Editing a nanobody against a nucleoside diphosphate kinase regulator

The target is a nucleoside diphosphate kinase regulator from Inquilinus: MSRSSLPKRPEIHVTAGDFDRLAALADAAADAFPAIADFLADELERAQIIDAAAAKGVVQMHSTVSYRDAETGDEHTVTLVYPEEADIEAGRLSVLTPVGVALIGLRRGQTITWVTPSGKPRNLTVTKIERAQAAA

The starting binder is a nanobody: QVQLVESGGGLVQPGGSLRLSCAASGFTFSSYVMNWYRQVPGQGLEWVTSIDIDGNTKYADSVKGRFTVSRDNPKSTVSLQMNSLKPEDTGVYYCMAEEDGPYGRPHWGQGTQVTVSS

Structure prediction before any mutation:
């Protein structure tokens, strides 16, 4: 009976530079996109700040990440970017999206709960992280 | 081809009412969260209200109690009843559809002008 999943919120790790820029983004988005801005702010509040040297193997801004949807078993690969750089058809996913916020700061093998626009919880698991690309 | 077409805007006196409508086509309407946004002259884009795929609604504080959003899935329409209108409600009102999924890919209408003036 009590096998219902609780939200999965593993520790996340963010570099100081990404933390600062993401916090500014959450503040800037609060009026137009309150739900996703709140989610981003909540994730940043619990993040552990790390040095760039410690960021190896952590999803950072501009990382290319593969993840598996727990409900469908489907695997997806995206490059995590800031909103002005987004182009989902080119594989660049804005951090200001439900999955984008969920991915930041995770390591391979970690599972996190994200929420659809209508409030439905979903789980994803990071399966692969490729090092961050230089900005094009 | 996804299309959203807003209608029902116009000129109204303070305290008056308007009903906006957004007709949708080119996608499975019942699977999309529907939103209303507004662009007030000299200000940024402001979220006004949402109605999700289950019919649950949310409202910005500035419009609670005065605005009511509803959807009619068989007709692929979302509506916004705006009562007790104020001059600060003046702006271009946009319908926005987003799939209830991971990427939040929005589709926008062209907007309808609402002007609240004496």
């Amino acid at each position: 009976m009590s096998r219902s999943s609780l939200p999965k919120r593993p520790e996340i790790h963010v570099t100081a530079g990404d933390f600062d820029r993401l916090a500014a983004l959450a503040d800037a988005a609060a009026d137009a996109f309150p739900a996703i801005a709140d989610f981003l702010a909540d994730e940043l509040e619990r993040a552990q700040i790390i040095d760039a040297a410690a960021a190896k193997g952590v999803v950072q801004m501009h990382s290319t990440v593969s993840y598996r949807d727990a409900e469908t078993g489907d695997e997806h690969t995206v490059t995590l970017v800031y909103p002005e750089e987004a182009d989902i058809e080119a594989g660049r996913l804005s951090v200001l999206t439900p999955v984008g916020v969920a991915l930041i700061g995770l390591r391979r093998g970690q599972t996190i709960t994200w929420v659809t626009p209508s409030g439905k919880p979903r789980n994803l698991t990071v399966t692969k992280i490729e090092r961050a690309q230089a900005a094009a | 081809q996804v299309q959203l077409v807003e209608s029902g805007g116009g000129l109204v006196q303070p305290g008056g009412s308007l009903r906006l409508s957004c007709a949708a086509s080119g996608f499975t309407f019942s699977s999309y969260v529907m939103n209303w946004y507004r662009q007030v002259p000299g200000q940024g884009l402001e979220w006004v209200t949402s109605i999700d795929i289950d019919g649950n609604t949310k409202y910005a504080d500035s419009v609670k109690g005065r605005f009511t959003v509803s959807r009619d899935n068989p007709k692929s329409t979302v509506s916004l009843q705006m009562n007790s209108l104020k001059p600060e409600d003046t702006g271009v009102y946009y319908c926005m559809a987003e799939e209830d999924g991971p990427y939040g890919r929005p589709h926008w209408g062209q907007g309808t002008q609402v002007t609240v003036s004496s």

Residues are numbered sequentially along each chain, without an antibody numbering scheme. None of these binders has been made or assayed, and every structure and outcome is a prediction.

The site spans target residues D31 to I36, a largely nonpolar patch around I88, L93, P98 and V99, and the stretch from W114 to K120. The nanobody meets the first with framework residues Y37 and W47. Its third binding loop, CDR3, reaches the other two, while V33 in CDR1 and D52 and D54 in CDR2 sit along the target's P117 to K120.

What does D100E do? The binder's D100, in CDR3, hydrogen-bonds to target T116 and to both the side chain and backbone of S118. The modelled interface deteriorates sharply, so the starting design remains the incumbent, the best design so far and the basis for the next round. The variant cannot be placed reliably on the target. Glutamate keeps the charge but adds a carbon, which probably pushes the carboxylate past its partners.

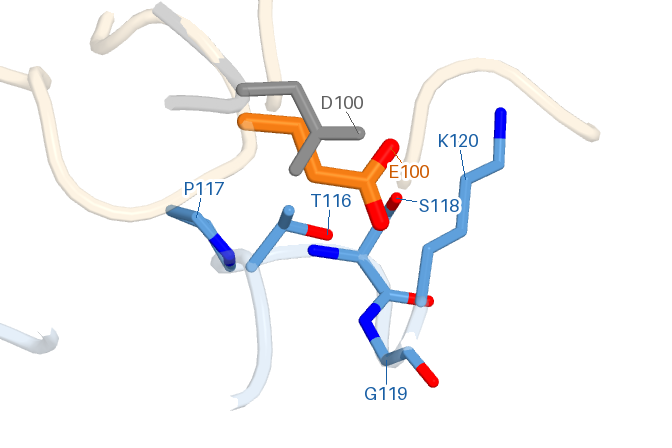
D100E overlaid on the incumbent's pose near target T116, S118 and K120, with the old side chain in gray, the new one in orange and target residues in blue. These views use one predicted model apiece and draw its polar contacts as dashes; only those that persist from model to model count as bonds in the text.

How does P102Y fare? This CDR3 proline rests against target V99 and W114, and its backbone hydrogen-bonds to that of V99. The variant scores far below the incumbent and has no dependable binding geometry. Tyrosine may be too large here, or the loop may need the bend that proline imposes.

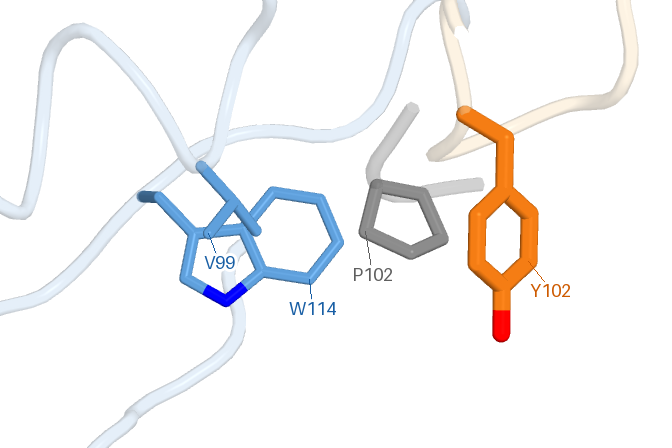
P102Y overlaid on the incumbent's pose, beside target V99 and W114.

What happens with G101K and G104P together? Both CDR3 glycines graze target P98, and G101 also brushes W114 and P117. The pair is expected to reduce affinity greatly. The new contacts are too uncertain to read. Either edit could reshape the loop, since glycine allows backbone angles that other residues resist, but their effects cannot be separated.

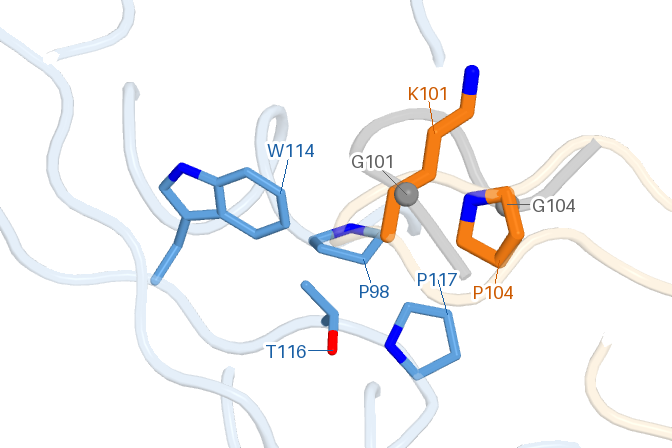
G101K and G104P on the incumbent's pose, with target P98, W114 and P117.

What about G101T alone, at the glycine that skims target P98, W114 and P117? Again the modelled interface deteriorates badly, leaving the binder's position unresolved. This time the loss belongs to one edit. A branched side chain probably fits poorly into the turn between the binder's D100 and P102.

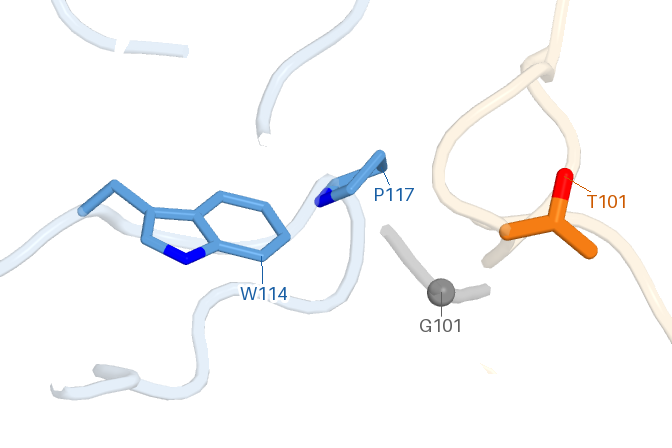
G101T beside target W114 and P117.

Where do D100N and R105V lead? D100 supplies the hydrogen bonds to target T116 and S118, while R105, further along CDR3, lies against target I88 and forms a salt bridge with E89. This design scores far below the incumbent, with no trustworthy placement. Each edit removes a charge from a polar contact, so either or both could be responsible.

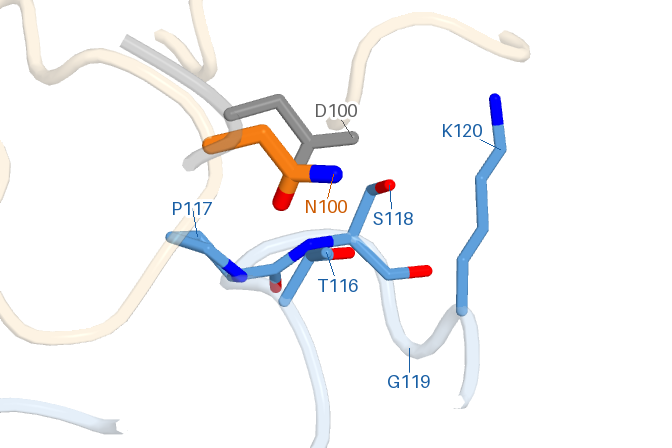
D100N on the incumbent's pose, with target T116 through K120.

What comes of Y103H? The binder's tyrosine hydrogen-bonds to target Y67 and leans on I88 and L93. A large reduction in affinity is expected, and no clear arrangement of the complex emerges. Histidine is smaller and more polar, so it likely covers this hydrophobic patch less well.

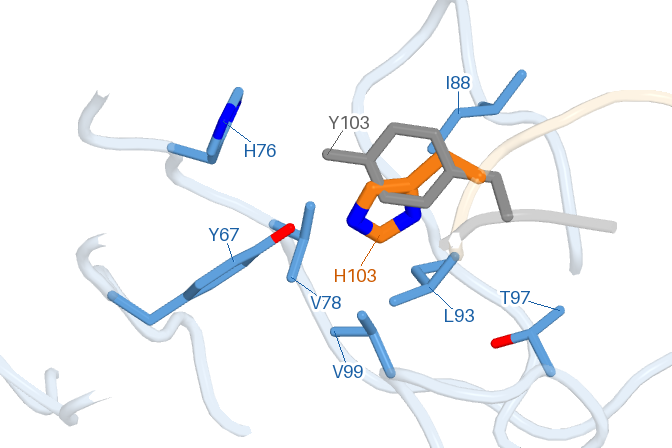
Y103H overlaid on the incumbent's pose, among target Y67, H76, I88 and L93.

How do D54V and R105I compare with the incumbent? The binder's D54 pairs with target K120, and its R105 pairs with target E89 while touching I88. The modelled interface deteriorates severely, and the new contacts cannot be assigned. Neither hydrophobic replacement can form a salt bridge, a plausible cost, though this round does not show which edit matters more.

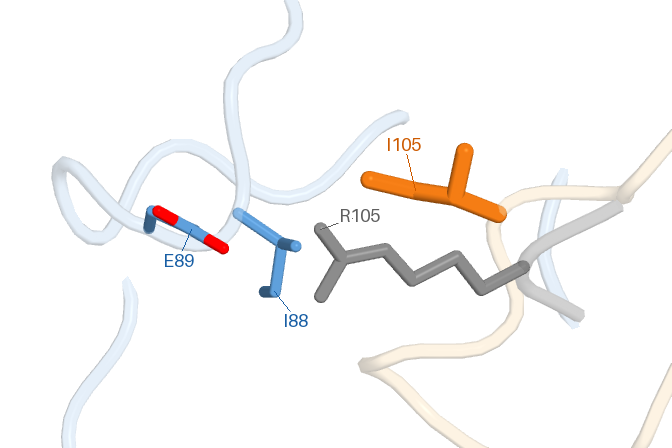
R105I on the incumbent's pose, next to target I88 and E89.

What if D100K replaces the aspartate that bonds to target T116 and S118? The result scores far below the incumbent and lacks a settled orientation. Lysine's amine cannot accept hydrogen bonds as a carboxylate does, and its positive charge may also be unwelcome near target K120.

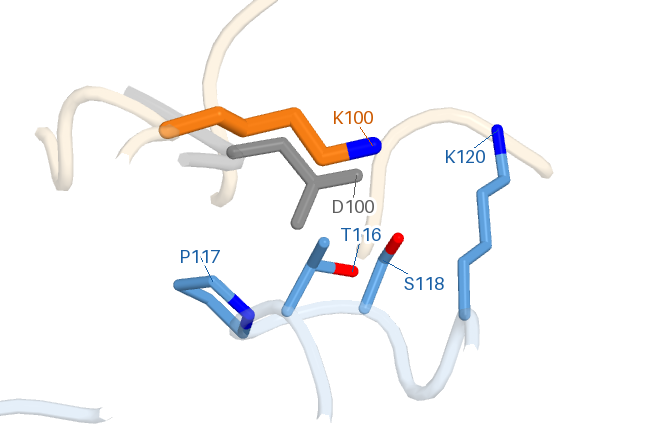
D100K overlaid on the incumbent's pose, near target T116, S118 and K120.

What is the effect of R105E, at the arginine that contacts target I88 and E89? It is expected to reduce affinity, plainly though less steeply than the preceding edits. The binder's placement is again uncertain. The likely cause is that an attraction to target E89 becomes a repulsion between two acids.

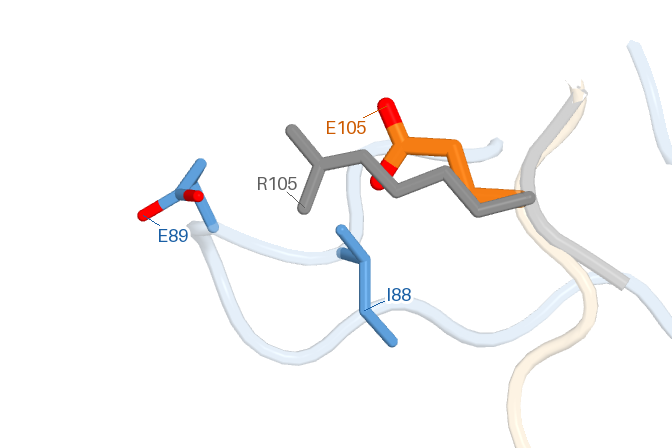
R105E beside target I88 and E89.

How does P102Q turn out, at the proline lying against target V99 and W114? The modelled interface deteriorates greatly, with no reliable view of the glutamine's contacts. An aromatic residue and a flexible polar one have now both lost here, which suggests that proline's compact ring or its backbone constraint is what counts.

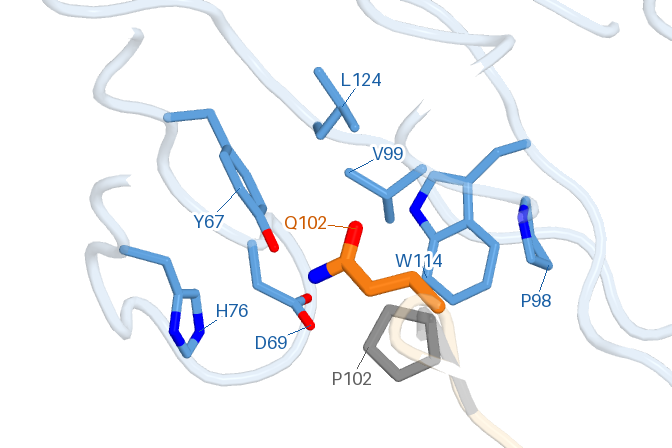
P102Q on the incumbent's pose, with target residues including Y67, V99 and W114.

What do D100F and G104F do together? D100 bonds to target T116 and S118, whereas G104 only brushes target P98. The combination scores far below the incumbent, and its geometry stays in doubt. Losing the aspartate could explain that alone, given the earlier rounds, so little can be concluded about a ring at position 104.

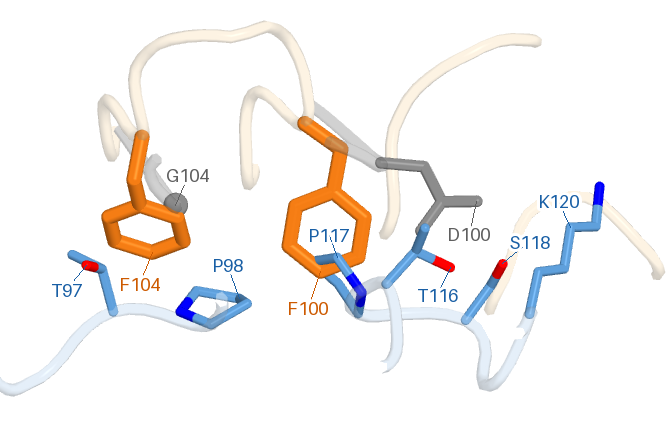
D100F and G104F on the incumbent's pose, near target T97, P98, T116 and S118.

And D100Q with G101M? These edits replace the binder's hydrogen-bonding partner for target T116 and S118 and the glycine that grazes target P98, W114 and P117. Predicted affinity falls steeply, and no binding mode stands out. Both positions have already proved sensitive to single edits, so both may contribute. The starting design is still the incumbent.

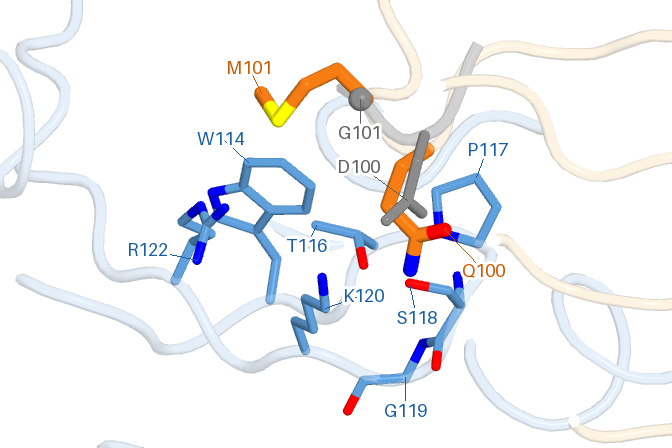
D100Q and G101M on the incumbent's pose, near target W114, T116, P117 and S118.

What follows from E98V and P106M? Toward the two ends of CDR3, the binder's E98 rests on target P117, and its P106 makes no consistent contact. The modelled interface improves greatly, and both edits pass into a new incumbent. V98 keeps the contact with target P117 and M106 reaches target F33, although the binder's W47 loses touch with target P34. Valine probably suits a proline ring better than a charged side chain does, and methionine adds nonpolar contact with an aromatic ring. Since the edits arrive together, neither can claim the gain.

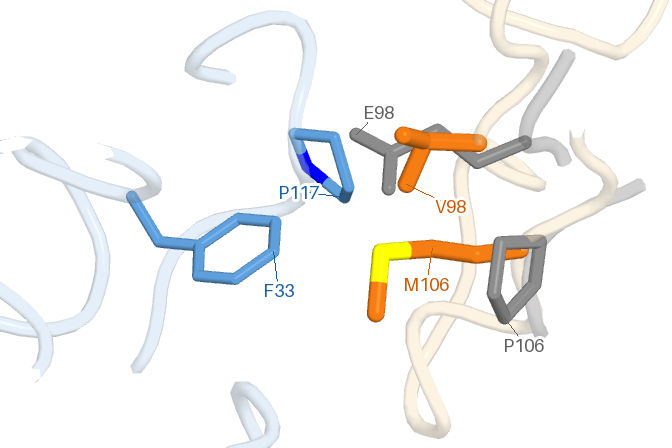
E98V and P106M with target F33 and P117.

How does V33T affect this design? The CDR1 valine sits against target P117 and S118. The variant scores below the incumbent, so valine stays. Threonine makes only glancing contact with those residues. Elsewhere, the binder's W47 gains a backbone hydrogen bond to target D31 and contact with P34, and its I53 meets target S118, but these do not compensate. Swapping a methyl for a hydroxyl probably weakens the nonpolar fit against P117.

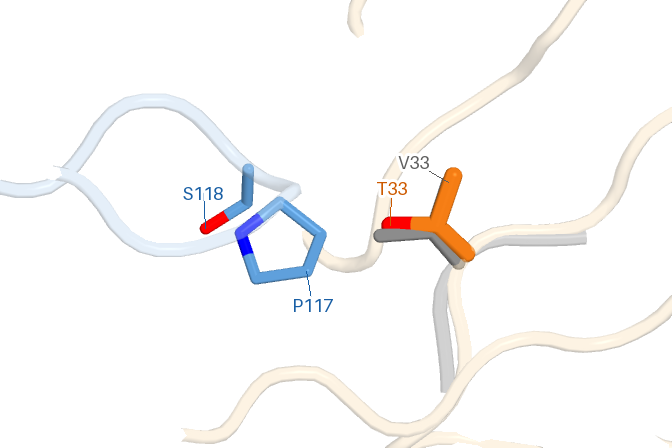
V33T beside target P117 and S118.

What does G104Y do, at the glycine that only skims target P98? It is expected to enhance affinity substantially, and the variant becomes the incumbent. The tyrosine lies against target I36, T97, P98 and P117, apparently filling space that glycine leaves empty between different parts of the site.

Its neighbours adjust as well. The binder's W47 gains a backbone hydrogen bond to target D31 and contact with P34. Its Y103 picks up target H76 while losing the hydrogen bond to Y67, and its P102 gives up both packing and backbone bonding with target V99. The gains seem to outweigh these losses.

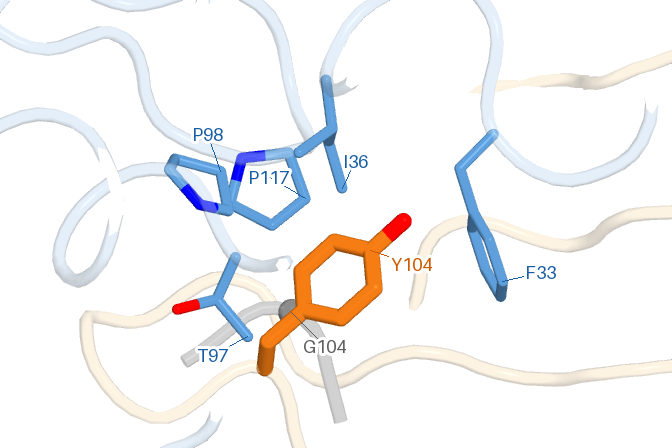
G104Y among target F33, I36, T97, P98 and P117.

What happens with I53K and Y104G? In CDR2, I53 lightly touches target S118 and K120, while the binder's Y104 contacts target I36, T97, P98 and P117. The modelled interface deteriorates sharply, and neither edit is kept. K53 puts a positive charge close to target K120, and G104 only grazes target P98 and P117. The binder's P102 regains its contacts with target V99 and its Y37 meets target F33, but its W47 loses target A32 and its Y103 loses target H76. Removing the tyrosine probably explains much of the drop, given the previous round, and charge repulsion may add to it.

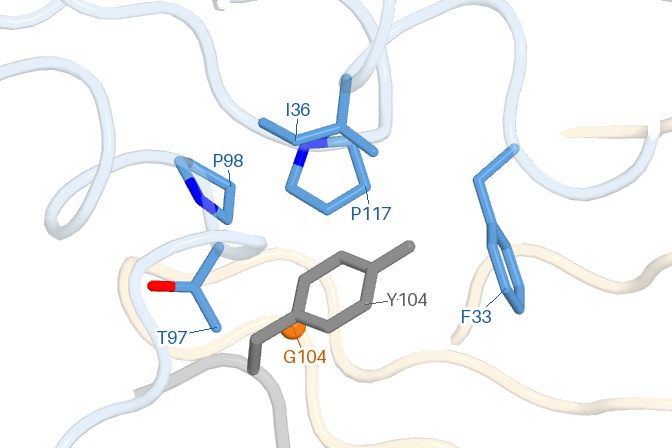
Y104G with target F33, I36, T97, P98 and P117.

The best design overall carries E98V, P106M and G104Y. It scores far above the start, and its interface is predicted with confidence.

Its sequence is: QVQLVESGGGLVQPGGSLRLSCAASGFTFSSYVMNWYRQVPGQGLEWVTSIDIDGNTKYADSVKGRFTVSRDNPKSTVSLQMNSLKPEDTGVYYCMAVEDGPYYRMHWGQGTQVTVSS

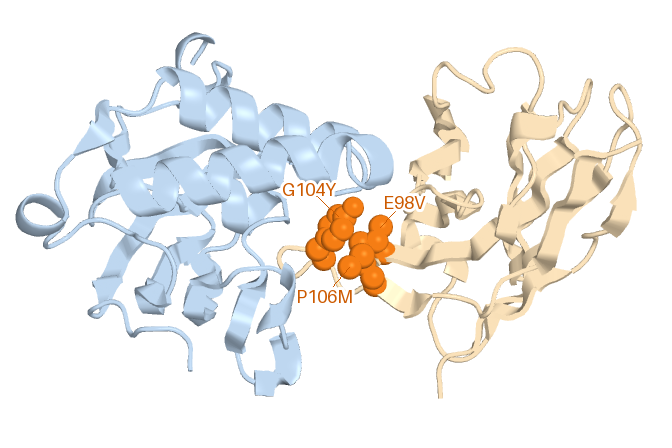
The whole final complex, with the target in pale blue, the binder in pale orange and the side chains that differ from the start as orange spheres.

For this target, the predictions favor a binder that preserves the centre of CDR3. That means a short aspartate at 100 to hydrogen-bond with target T116 and S118, glycine at 101, and proline at 102 against target W114. Tyrosine suits 103, where it ends up bonding to target H76 and lying against H76, V78 and I88. Arginine at 105 supplies a positive partner for target E89.

Around that core, the predictions favor nonpolar and aromatic contact. Tyrosine at 104, spanning target I36, T97, P98 and P117, is the one gain traced to a single edit. Valine at 98 and methionine at 106 are favored as a pair, against target P117 and F33, and valine at 33 also covers target P117. The binder's Y37 and W47 hold the region around target A32, and its D52 touches target S118, though no round varies these positions.

The changes to avoid are lengthening or reversing the charge of the binder's D100, replacing G101 or P102, shrinking either CDR3 tyrosine, and making position 33 polar. The predictions also argue against an acid facing target E89 and, less certainly, a positive charge beside target K120.